The target is a DUF98 domain-containing protein from Nitrososphaerota.

Target sequence: MPQIFNVKNHHLITIDDIYKLEKISDQKFDLVQRILLIDLGNTQQLLDILNNTKTQIRVLSQIEQRDIIKRKSCIISSTNDILAYANSKIYSRKMPFDVLEEIRECKKGIGKIILYHRLEIFKKITEIGYVPGKYIFKNYSLFHMDYRICRINEIFPIQTK

Starting minibinder sequence: MKSQELLEYIFNNTDDVQISIGADDDDDDDDVESFFVVYDDPDGELQTATVYVDKDGNYWVEE

The two are predicted to dock like this:
């Protein structure tokens, strides 16, 4: 049975919540981990920078039922190491057609598609967390014109190079 | 896998400690609590799910 300790914060997730998470877990996150947990930018682009080369998206599965696309993907390095897992829930009724068609192609990360099409978004981090010795994770939503268009779970293996 | 079968699988096959901090969401239902779970499926693949519980103690899960 999983032992889940979730602490509710009434505010937006900020760096203070990383410090709180460190205190509860009695662990200190390194610089890269702190950046990954709080970054409001494009995760694949951040991983390109940190990995010092371009990463690739691998779409592991994508299922569309009614108005929801569920995508499982990972971001892999040039040496085929998995840098991140992503599970995405995409609300297709709220997406422009051109964006949806690229999502359906299963070739690019959702963040890159959004940037290519210049879709204006607000990113809100809803949860940050830690599985000792295994993963850190960040859950967030993307909003376009006040509509939630995506819920995304990103999981980063703790092991480094 | 049915919601109850997945829920039982997660509870019986995941022993990890998970620590997290969550923010309020405008879409949250005050009568339902939820928690995010990272787990390994029977094939050893990393998966995620959200487990819900209502005021009556009824559990269900969504992937």
């Amino acid at each position: 049975m999983p032992q889940i300790f979730n602490v509710k914060n009434h505010h937006l997730i900020t760096i203070d919540d990383i410090y709180k998470l460190e205190k509860i877990s009695d662990q200190k996150f390194d610089l890269v981990q702190r950046i990954l947990l709080i970054d409001l930018g494009n995760t694949q682009q951040l991983l390109d920078i940190l990995n010092n080369t371009k990463t690739q998206i691998r779409v592991l599965s994508q299922i569309e039922q009614r108005d929801i696309i569920k995508r499982k993907s990972c971001i892999i390095s040039s040496t085929n190491d998995i840098l991140a897992y992503a599970n995405s829930k995409i609300y297709s009724r709220k997406m422009p057609f051109d964006v949806l068609e690229e999502i359906r192609e299963c070739k690019k990360g959702i963040g890159k598609i959004i940037l290519y099409h210049r879709l204006e978004i607000f990113k809100k981090i809803t949860e940050i967390g830690y599985v000792p010795g295994k993963y850190i994770f960040k859950n967030y939503s993307l909003f376009h014109m006040d509509y939630r268009i995506c819920r995304i779970n990103e999981i980063f293996p703790i092991q480094t190079k | 896998m049915k919601s109850q079968e997945l829920l039982e699988y997660i509870f019986n096959n995941t022993d990890d400690v998970q620590i997290s901090i969550g923010a309020d969401d405008d879409d949250d239902d005050d009568d339902v609590e939820s928690f995010f779970v990272v787990y390994d499926d029977p094939d050893g693949e990393l998966q995620t799910a959200t487990v819900y519980v209502d005021k009556d103690g009824n559990y269900w899960v969504e992937e």

Every structure and every verdict on binding here comes from computer prediction, not measurement.

What does the binder mutation Thr14→Val do? This loop threonine rests against the target's Pro2 and shares a backbone hydrogen bond with its Met1. The mutation is predicted to be beneficial and is kept. Valine preserves both contacts, and replacing a hydroxyl with a methyl probably suits the nonpolar proline ring.

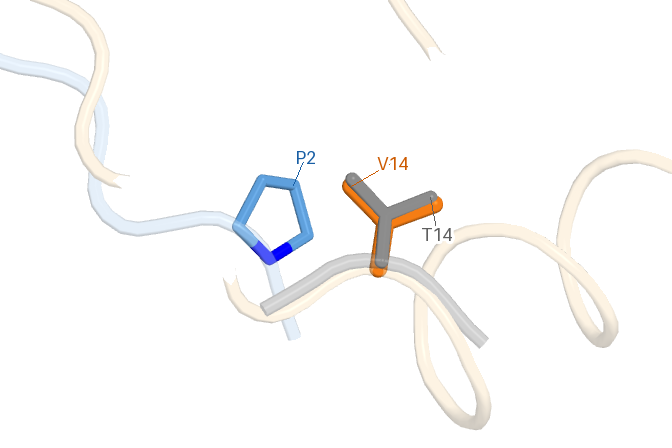
Thr14→Val beside target Pro2, with the old side chain gray, the new one orange and target residues blue. In every panel, a dashed line is a polar contact in that particular model; the description keeps to bonds found in a majority of the models.

How does Gly22→Lys fare in the binder's first strand, where glycine forms backbone hydrogen bonds with target Val7 and Asn9? It is predicted to be neutral and is not adopted. Lysine keeps those bonds and lies against target Lys8 and Glu127, so there appears to be room for a long side chain.

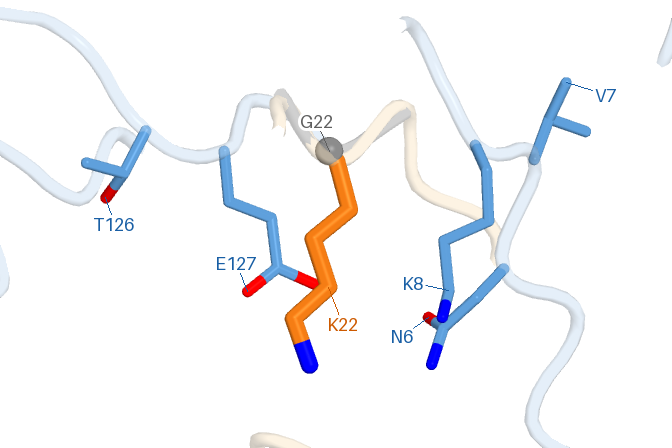
Gly22→Lys with target Val7, Lys8 and Glu127.

What follows from Asp16→Phe? The loop aspartate forms a salt bridge with target Lys134, touches Val131 and bonds to the backbone of Gln3. Predicted affinity is lower, and the aspartate stays. Phenylalanine retains the Gln3 and Val131 contacts but cannot pair with a charge. That loss is the likely cost, even though binder Asp40 now reaches the lysine.

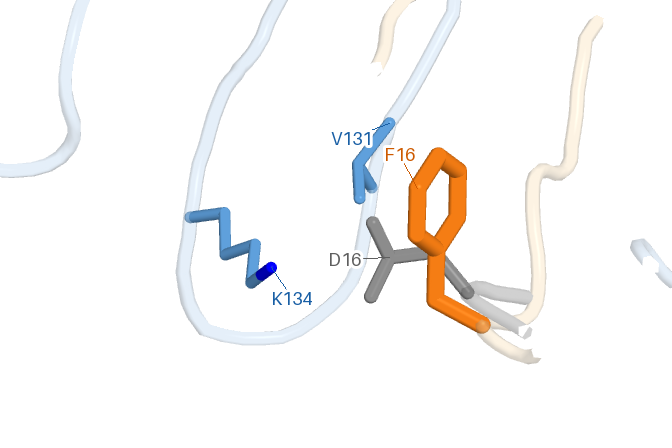
Asp16→Phe with target Val131 and Lys134.

How do Val17→Leu, Gln18→Met and Asp24→Arg act together? Val17 and Gln18 run along target Gln3 and Phe5, with Gln18 also touching Val131 and Phe137, while Asp24 hydrogen-bonds to target Asn9, His10 and Lys124. The set is predicted to be tolerated, without gain, and is left behind. Leucine adds target Pro132 and arginine adds Lys8, but the Val131 and Phe137 packing and the bonds to His10 and Lys124 disappear. Gains and losses may cancel.

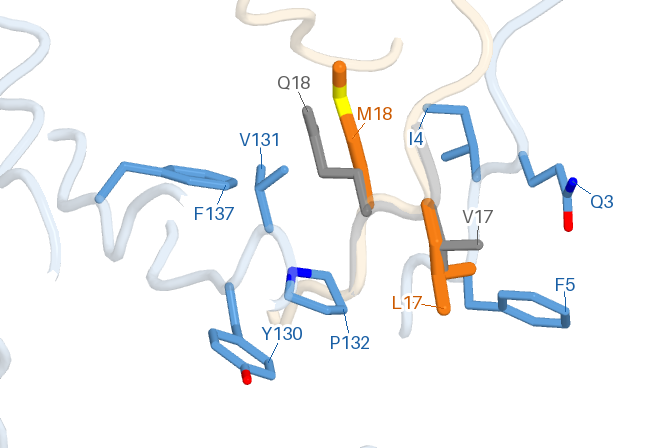
Val17→Leu and Gln18→Met with target Gln3, Phe5, Val131, Pro132 and Phe137.

What happens with Val14→Ala and Ile19→Val? Val14 meets target Met1 and Pro2, and Ile19, in the first strand, sits among target Phe5, Leu21, Ile24, Ser25 and Tyr130. The pair ranks worse than the best design so far and is dropped. Alanine loses the bond to Met1, and valine falls short of Ser25. Smaller side chains probably fill these sites less well, though either mutation could be responsible.

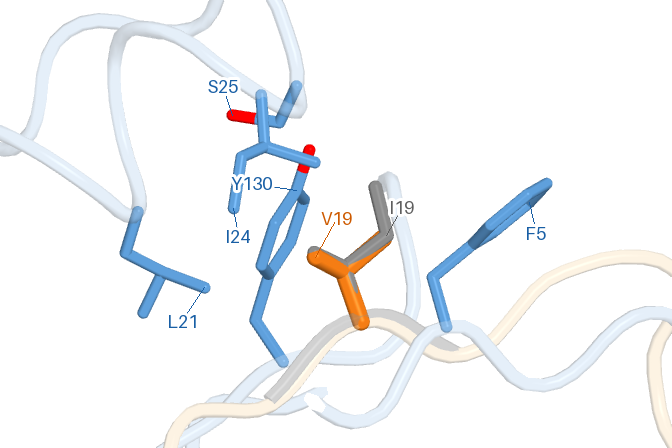
Ile19→Val among target Phe5, Leu21, Ile24, Ser25 and Tyr130.

What comes of Asp16→His, Ser20→Trp and Asp40→Thr? Asp16 pairs with target Lys134, which Asp40 only grazes. Ser20 lies in the first strand, hydrogen-bonded to target Asn6 and Glu127 and close against Phe137. This round is predicted to be severely damaging and is discarded. The model cannot place the binder reliably. Tryptophan may crowd serine's polar site, and both acids near Lys134 are gone.

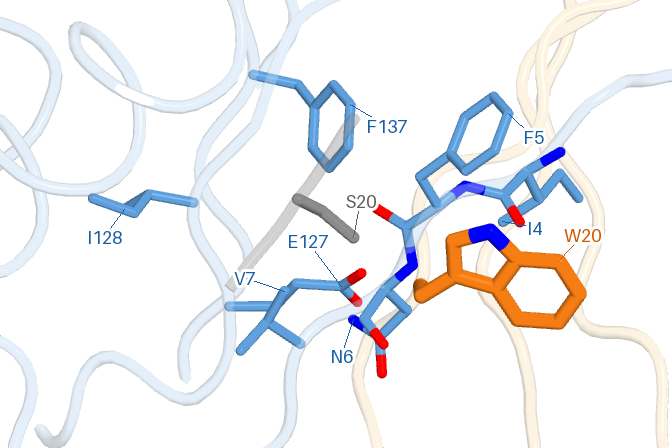
Ser20→Trp, overlaid on the earlier pose, with target Asn6, Glu127 and Phe137.

What is the effect of two loop mutations, Asp15→Val and Asp24→Gln? Asp15 hydrogen-bonds to the backbone of target Met1, and Asp24 to Asn9, His10 and Lys124. Predicted affinity falls, so neither is retained. Valine makes no lasting contact, and neighboring Val14 also loses its bond to Met1. Glutamine keeps Asn9 and His10 but not Lys124. The lost hydrogen bonds, or the reduced negative charge, may explain the decline.

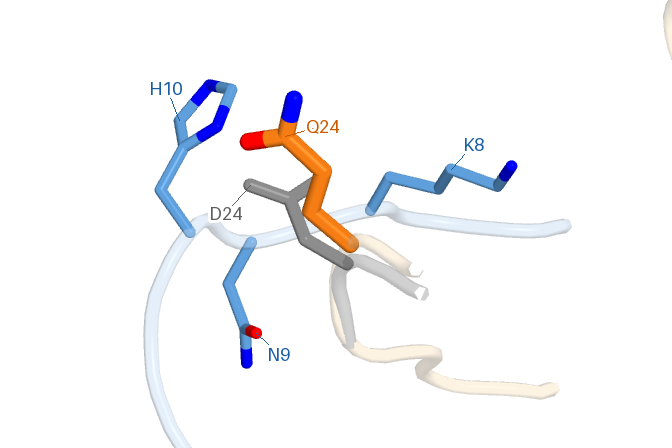
Asp24→Gln with target Lys8, Asn9 and His10.

Where do Ile19→Tyr and Leu46→Val lead? Ile19 occupies the largely nonpolar patch around target Phe5 and Ile24, while Leu46, in the third strand, contacts target Tyr85, Tyr135 and Ile155. The pair is predicted to be advantageous and becomes the best design so far. Tyrosine trades side-chain contact with Leu21 and Tyr130 for Pro132, and valine gives up Ile155. Binder Asp40 also gains a salt bridge to target Lys134. An aromatic ring may suit the surface between Phe5 and Pro132, but the two mutations share the credit.

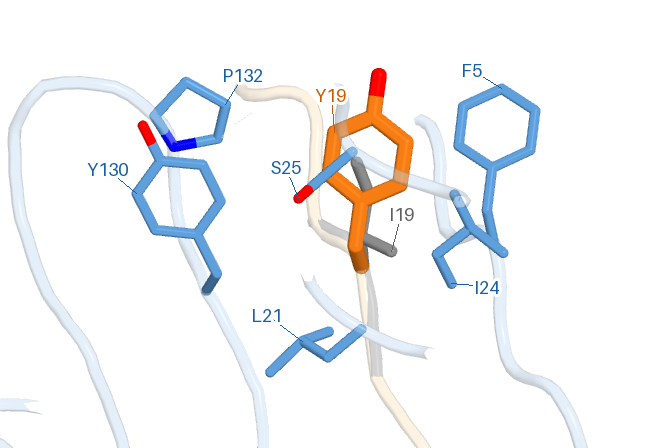
Ile19→Tyr among target Phe5, Leu21, Ile24, Ser25, Tyr130 and Pro132.

How does the design respond to Asp16→Phe with Glu63→Lys? The original acids form salt bridges with target Lys134 and Lys72, respectively. It ranks far worse, and both acids stay. No dependable bound arrangement emerges. Beyond removing both charge pairs, the mutations put a positive side chain where Lys72 would probably repel it.

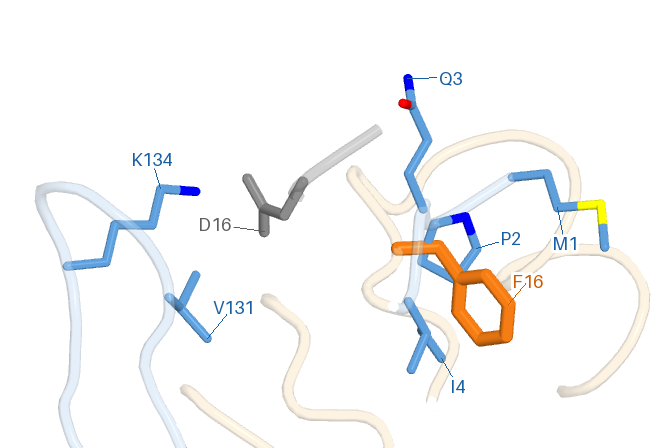
Asp16→Phe, overlaid on the earlier pose, with target Gln3, Val131 and Lys134.

What about Tyr19→Trp, Phe36→Lys and Glu63→Asp? Tyr19 lies against target Phe5, Ile24, Ser25 and Pro132. Phe36, in the second strand, covers target Phe137, Asn139 and Asn153, and Glu63 pairs with Lys72. The combination is predicted to be strongly deleterious and is set aside. Tryptophan keeps tyrosine's partners, but lysine hardly reaches the target, and the shorter aspartate swaps the salt bridge for a backbone bond to Lys70. Suspicion falls mainly on these latter two mutations.

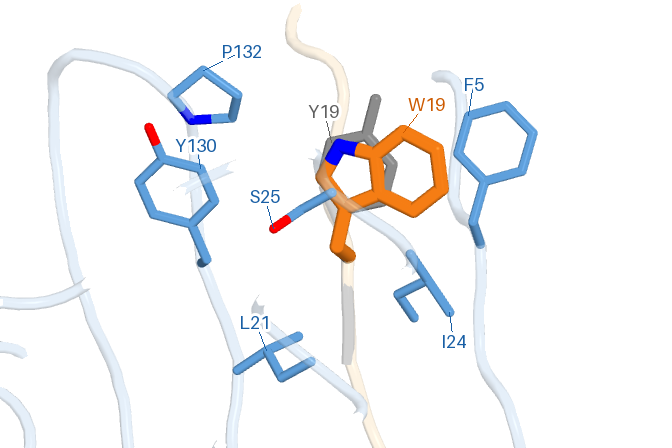
Tyr19→Trp with target Phe5, Ile24, Ser25 and Pro132.

What do Ser20→Ala, Ala23→Val and Asp40→Asn bring? Ser20 bonds to target Asn6 and Glu127, Ala23 nestles against Ile13 while pairing with the backbone of Thr126, and Asp40 engages Lys134 and Tyr135. Predicted affinity is much lower, and the variant goes no further. The binder docks differently, with Ala20 at target Tyr135, Val23 at Asn153 and Asn40 lacking a steady partner. Lost polar contacts or added bulk at position 23 could upset the original strand pairing.

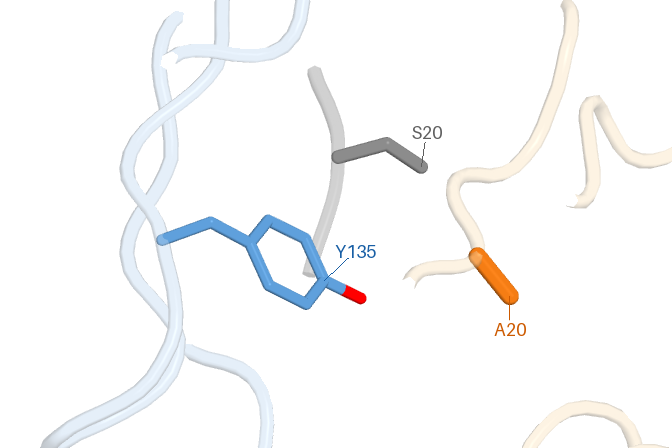
Ser20→Ala near target Tyr135, with the old binder overlaid on the new pose.

How do Val17→Gln and Gly22→Leu play out in the first strand? Val17 leans on target Gln3 and Phe5, and Gly22 pairs with Val7 and Asn9. The prediction is one of heavy damage, so both are rejected. The binder's position becomes uncertain. Since lysine fits at position 22, size alone is an unlikely cause. Branched leucine may sit poorly there, or polar glutamine may be a poor partner for Phe5.

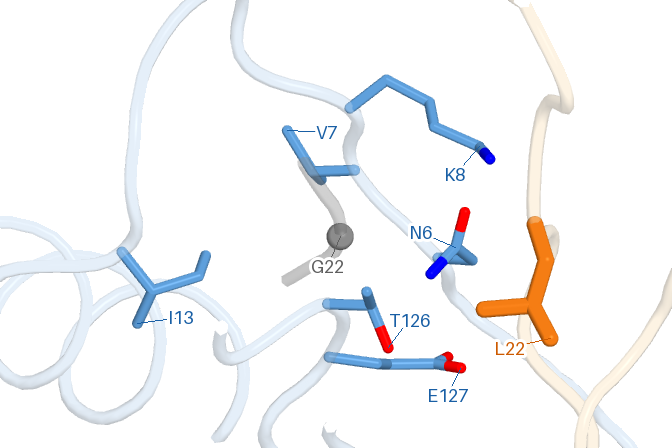
Gly22→Leu, overlaid on the earlier pose, with target Val7, Lys8 and Glu127.

What results from Ala23→Ser, Phe36→Gln and Gln47→Leu? Ala23 touches target Ile13, Phe36 lies on Phe137, and Gln47 hydrogen-bonds to Lys72. The trio ranks much worse and is not carried forward. Serine gains a bond to the backbone of target His11, but glutamine loses Phe137 and Asn153, and leucine can only rest against Lys72. As with lysine at position 36, lost aromatic packing is a plausible contributor.

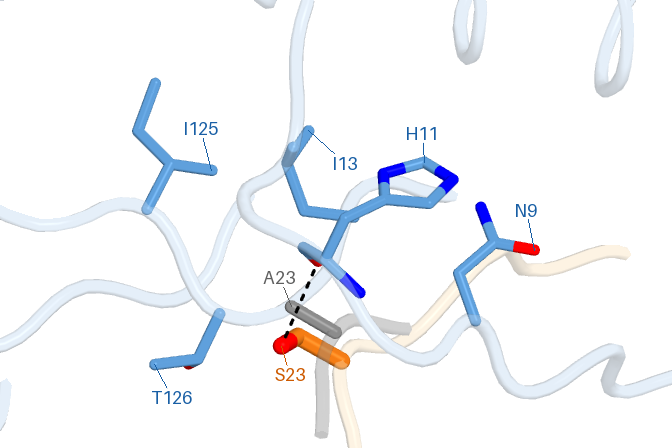
Ala23→Ser with target His11, Ile13 and Thr126.

What does Phe35→Tyr change, where the binder's second strand meets target Ile4? It is predicted to be neutral, and phenylalanine remains. The ring still lies against Ile4, and the added hydroxyl finds no partner on the target, which likely explains the level result.

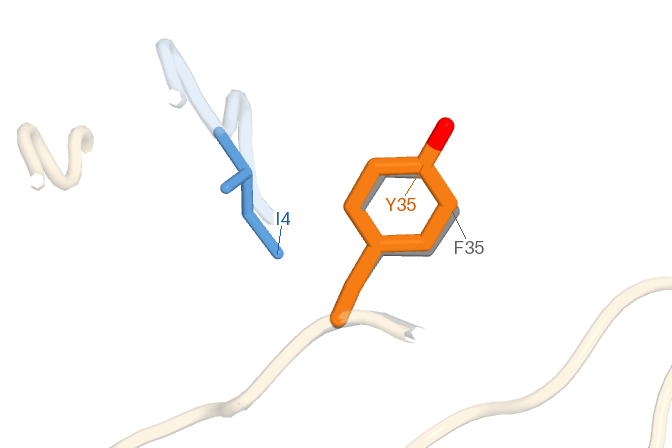
Phe35→Tyr beside target Ile4.

What is the outcome of Ile21→Lys? This first-strand isoleucine contacts target Val7, Asp17, Lys20 and Leu21, and its backbone pairs with Ile128. On its own, the mutation is predicted to be highly deleterious, and it is discarded. No trustworthy complex is modelled. Despite the nearby aspartate, the site seems to need a hydrophobic side chain, and lysine would probably bury a charge there.

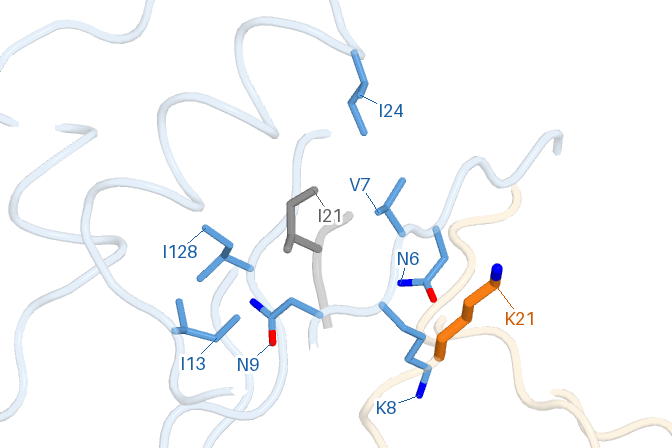
Ile21→Lys, overlaid on the earlier pose, with target Val7, Ile13, Ile24 and Ile128.

How do Ile10→Trp and Asp16→Leu compare with the best design so far? Ile10 reaches from the binder's helix to target Pro2, and Asp16 pairs with Lys134. They rank far worse and are abandoned. The binder's placement is unresolved. Tryptophan may be too bulky beside Pro2, and leucine, like phenylalanine and histidine, removes the negative charge at position 16.

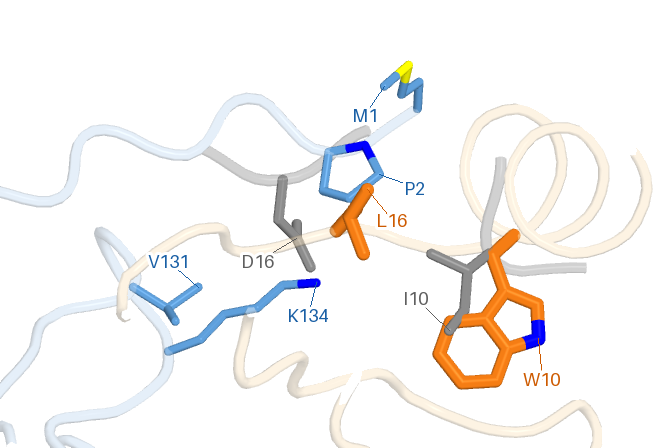
Ile10→Trp and Asp16→Leu, overlaid on the earlier pose, with target Pro2, Val131 and Lys134.

What happens when Gly22→Lys joins Asp40→Glu and Val51→Ile? Gly22 offers target Val7 and Asn9 only its backbone, Asp40 engages Lys134 and Tyr135, and Val51 has no regular target contact. Predicted affinity is higher, and all three are kept. Lysine lies along target Glu127, glutamate retains aspartate's partners, and isoleucine stays off the interface. Binder Ile21 and Ala23 gain packing with target Ile128 and Thr126, though Ser20 loses its bond to Asn6. The strand may sit more snugly, but Gly22→Lys alone was neutral earlier, and the contacts single out no cause.

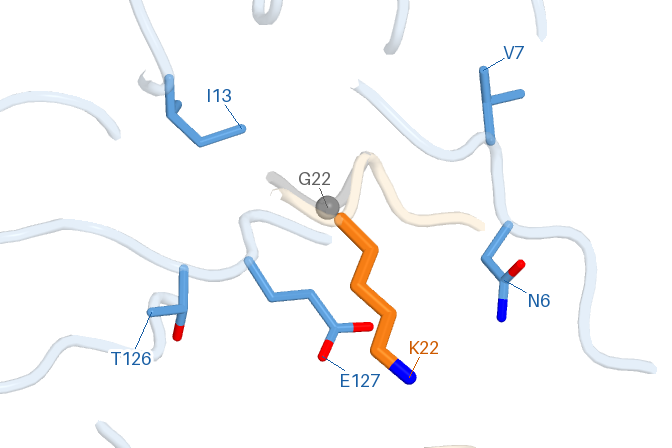
Gly22→Lys with target Asn6, Val7, Thr126 and Glu127.

The overall best design carries Thr14→Val, Ile19→Tyr, Gly22→Lys, Asp40→Glu, Leu46→Val and Val51→Ile. It ranks far better than the start, with a confidently predicted interface.

Final sequence: MKSQELLEYIFNNVDDVQYSIKADDDDDDDDVESFFVVYEDPDGEVQTATIYVDKDGNYWVEE

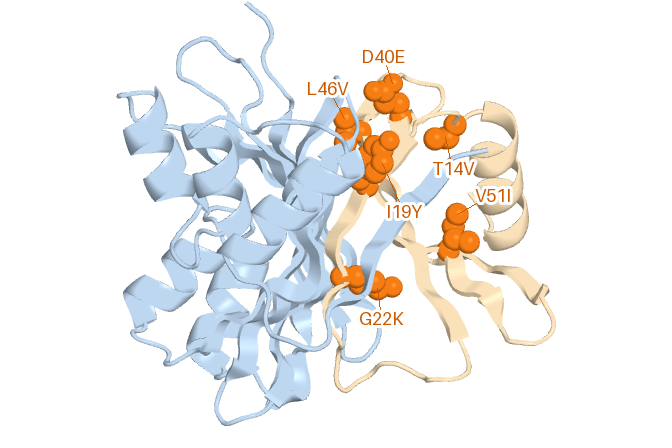
The final complex, with the target pale blue, the binder pale orange and side chains that differ from the start as orange spheres.

The predictions favor a binder whose residues 16 to 24 form backbone hydrogen bonds with two target stretches, Gln3 to Asn9 and Lys124 to Tyr130. Single mutations support a hydrophobic residue at binder position 21, valine over threonine at 14 and aspartate at 16, facing target Lys134. Position 35 accepts phenylalanine or tyrosine, and 22 accepts glycine or lysine.

Combined mutations suggest, less firmly, tyrosine at 19, a small polar serine at 20, alanine at 23, phenylalanine at 36 against target Phe137, and acids at 40 and 63 facing target Lys134 and Lys72. Binder Asp25 and Asp27 pair with target Arg148 and Arg151, although their importance is untested.

The predictions argue against putting a positive charge at position 21, removing the acids that meet the target's lysines, replacing the ring at 36 with a polar side chain, or adding bulk at 20.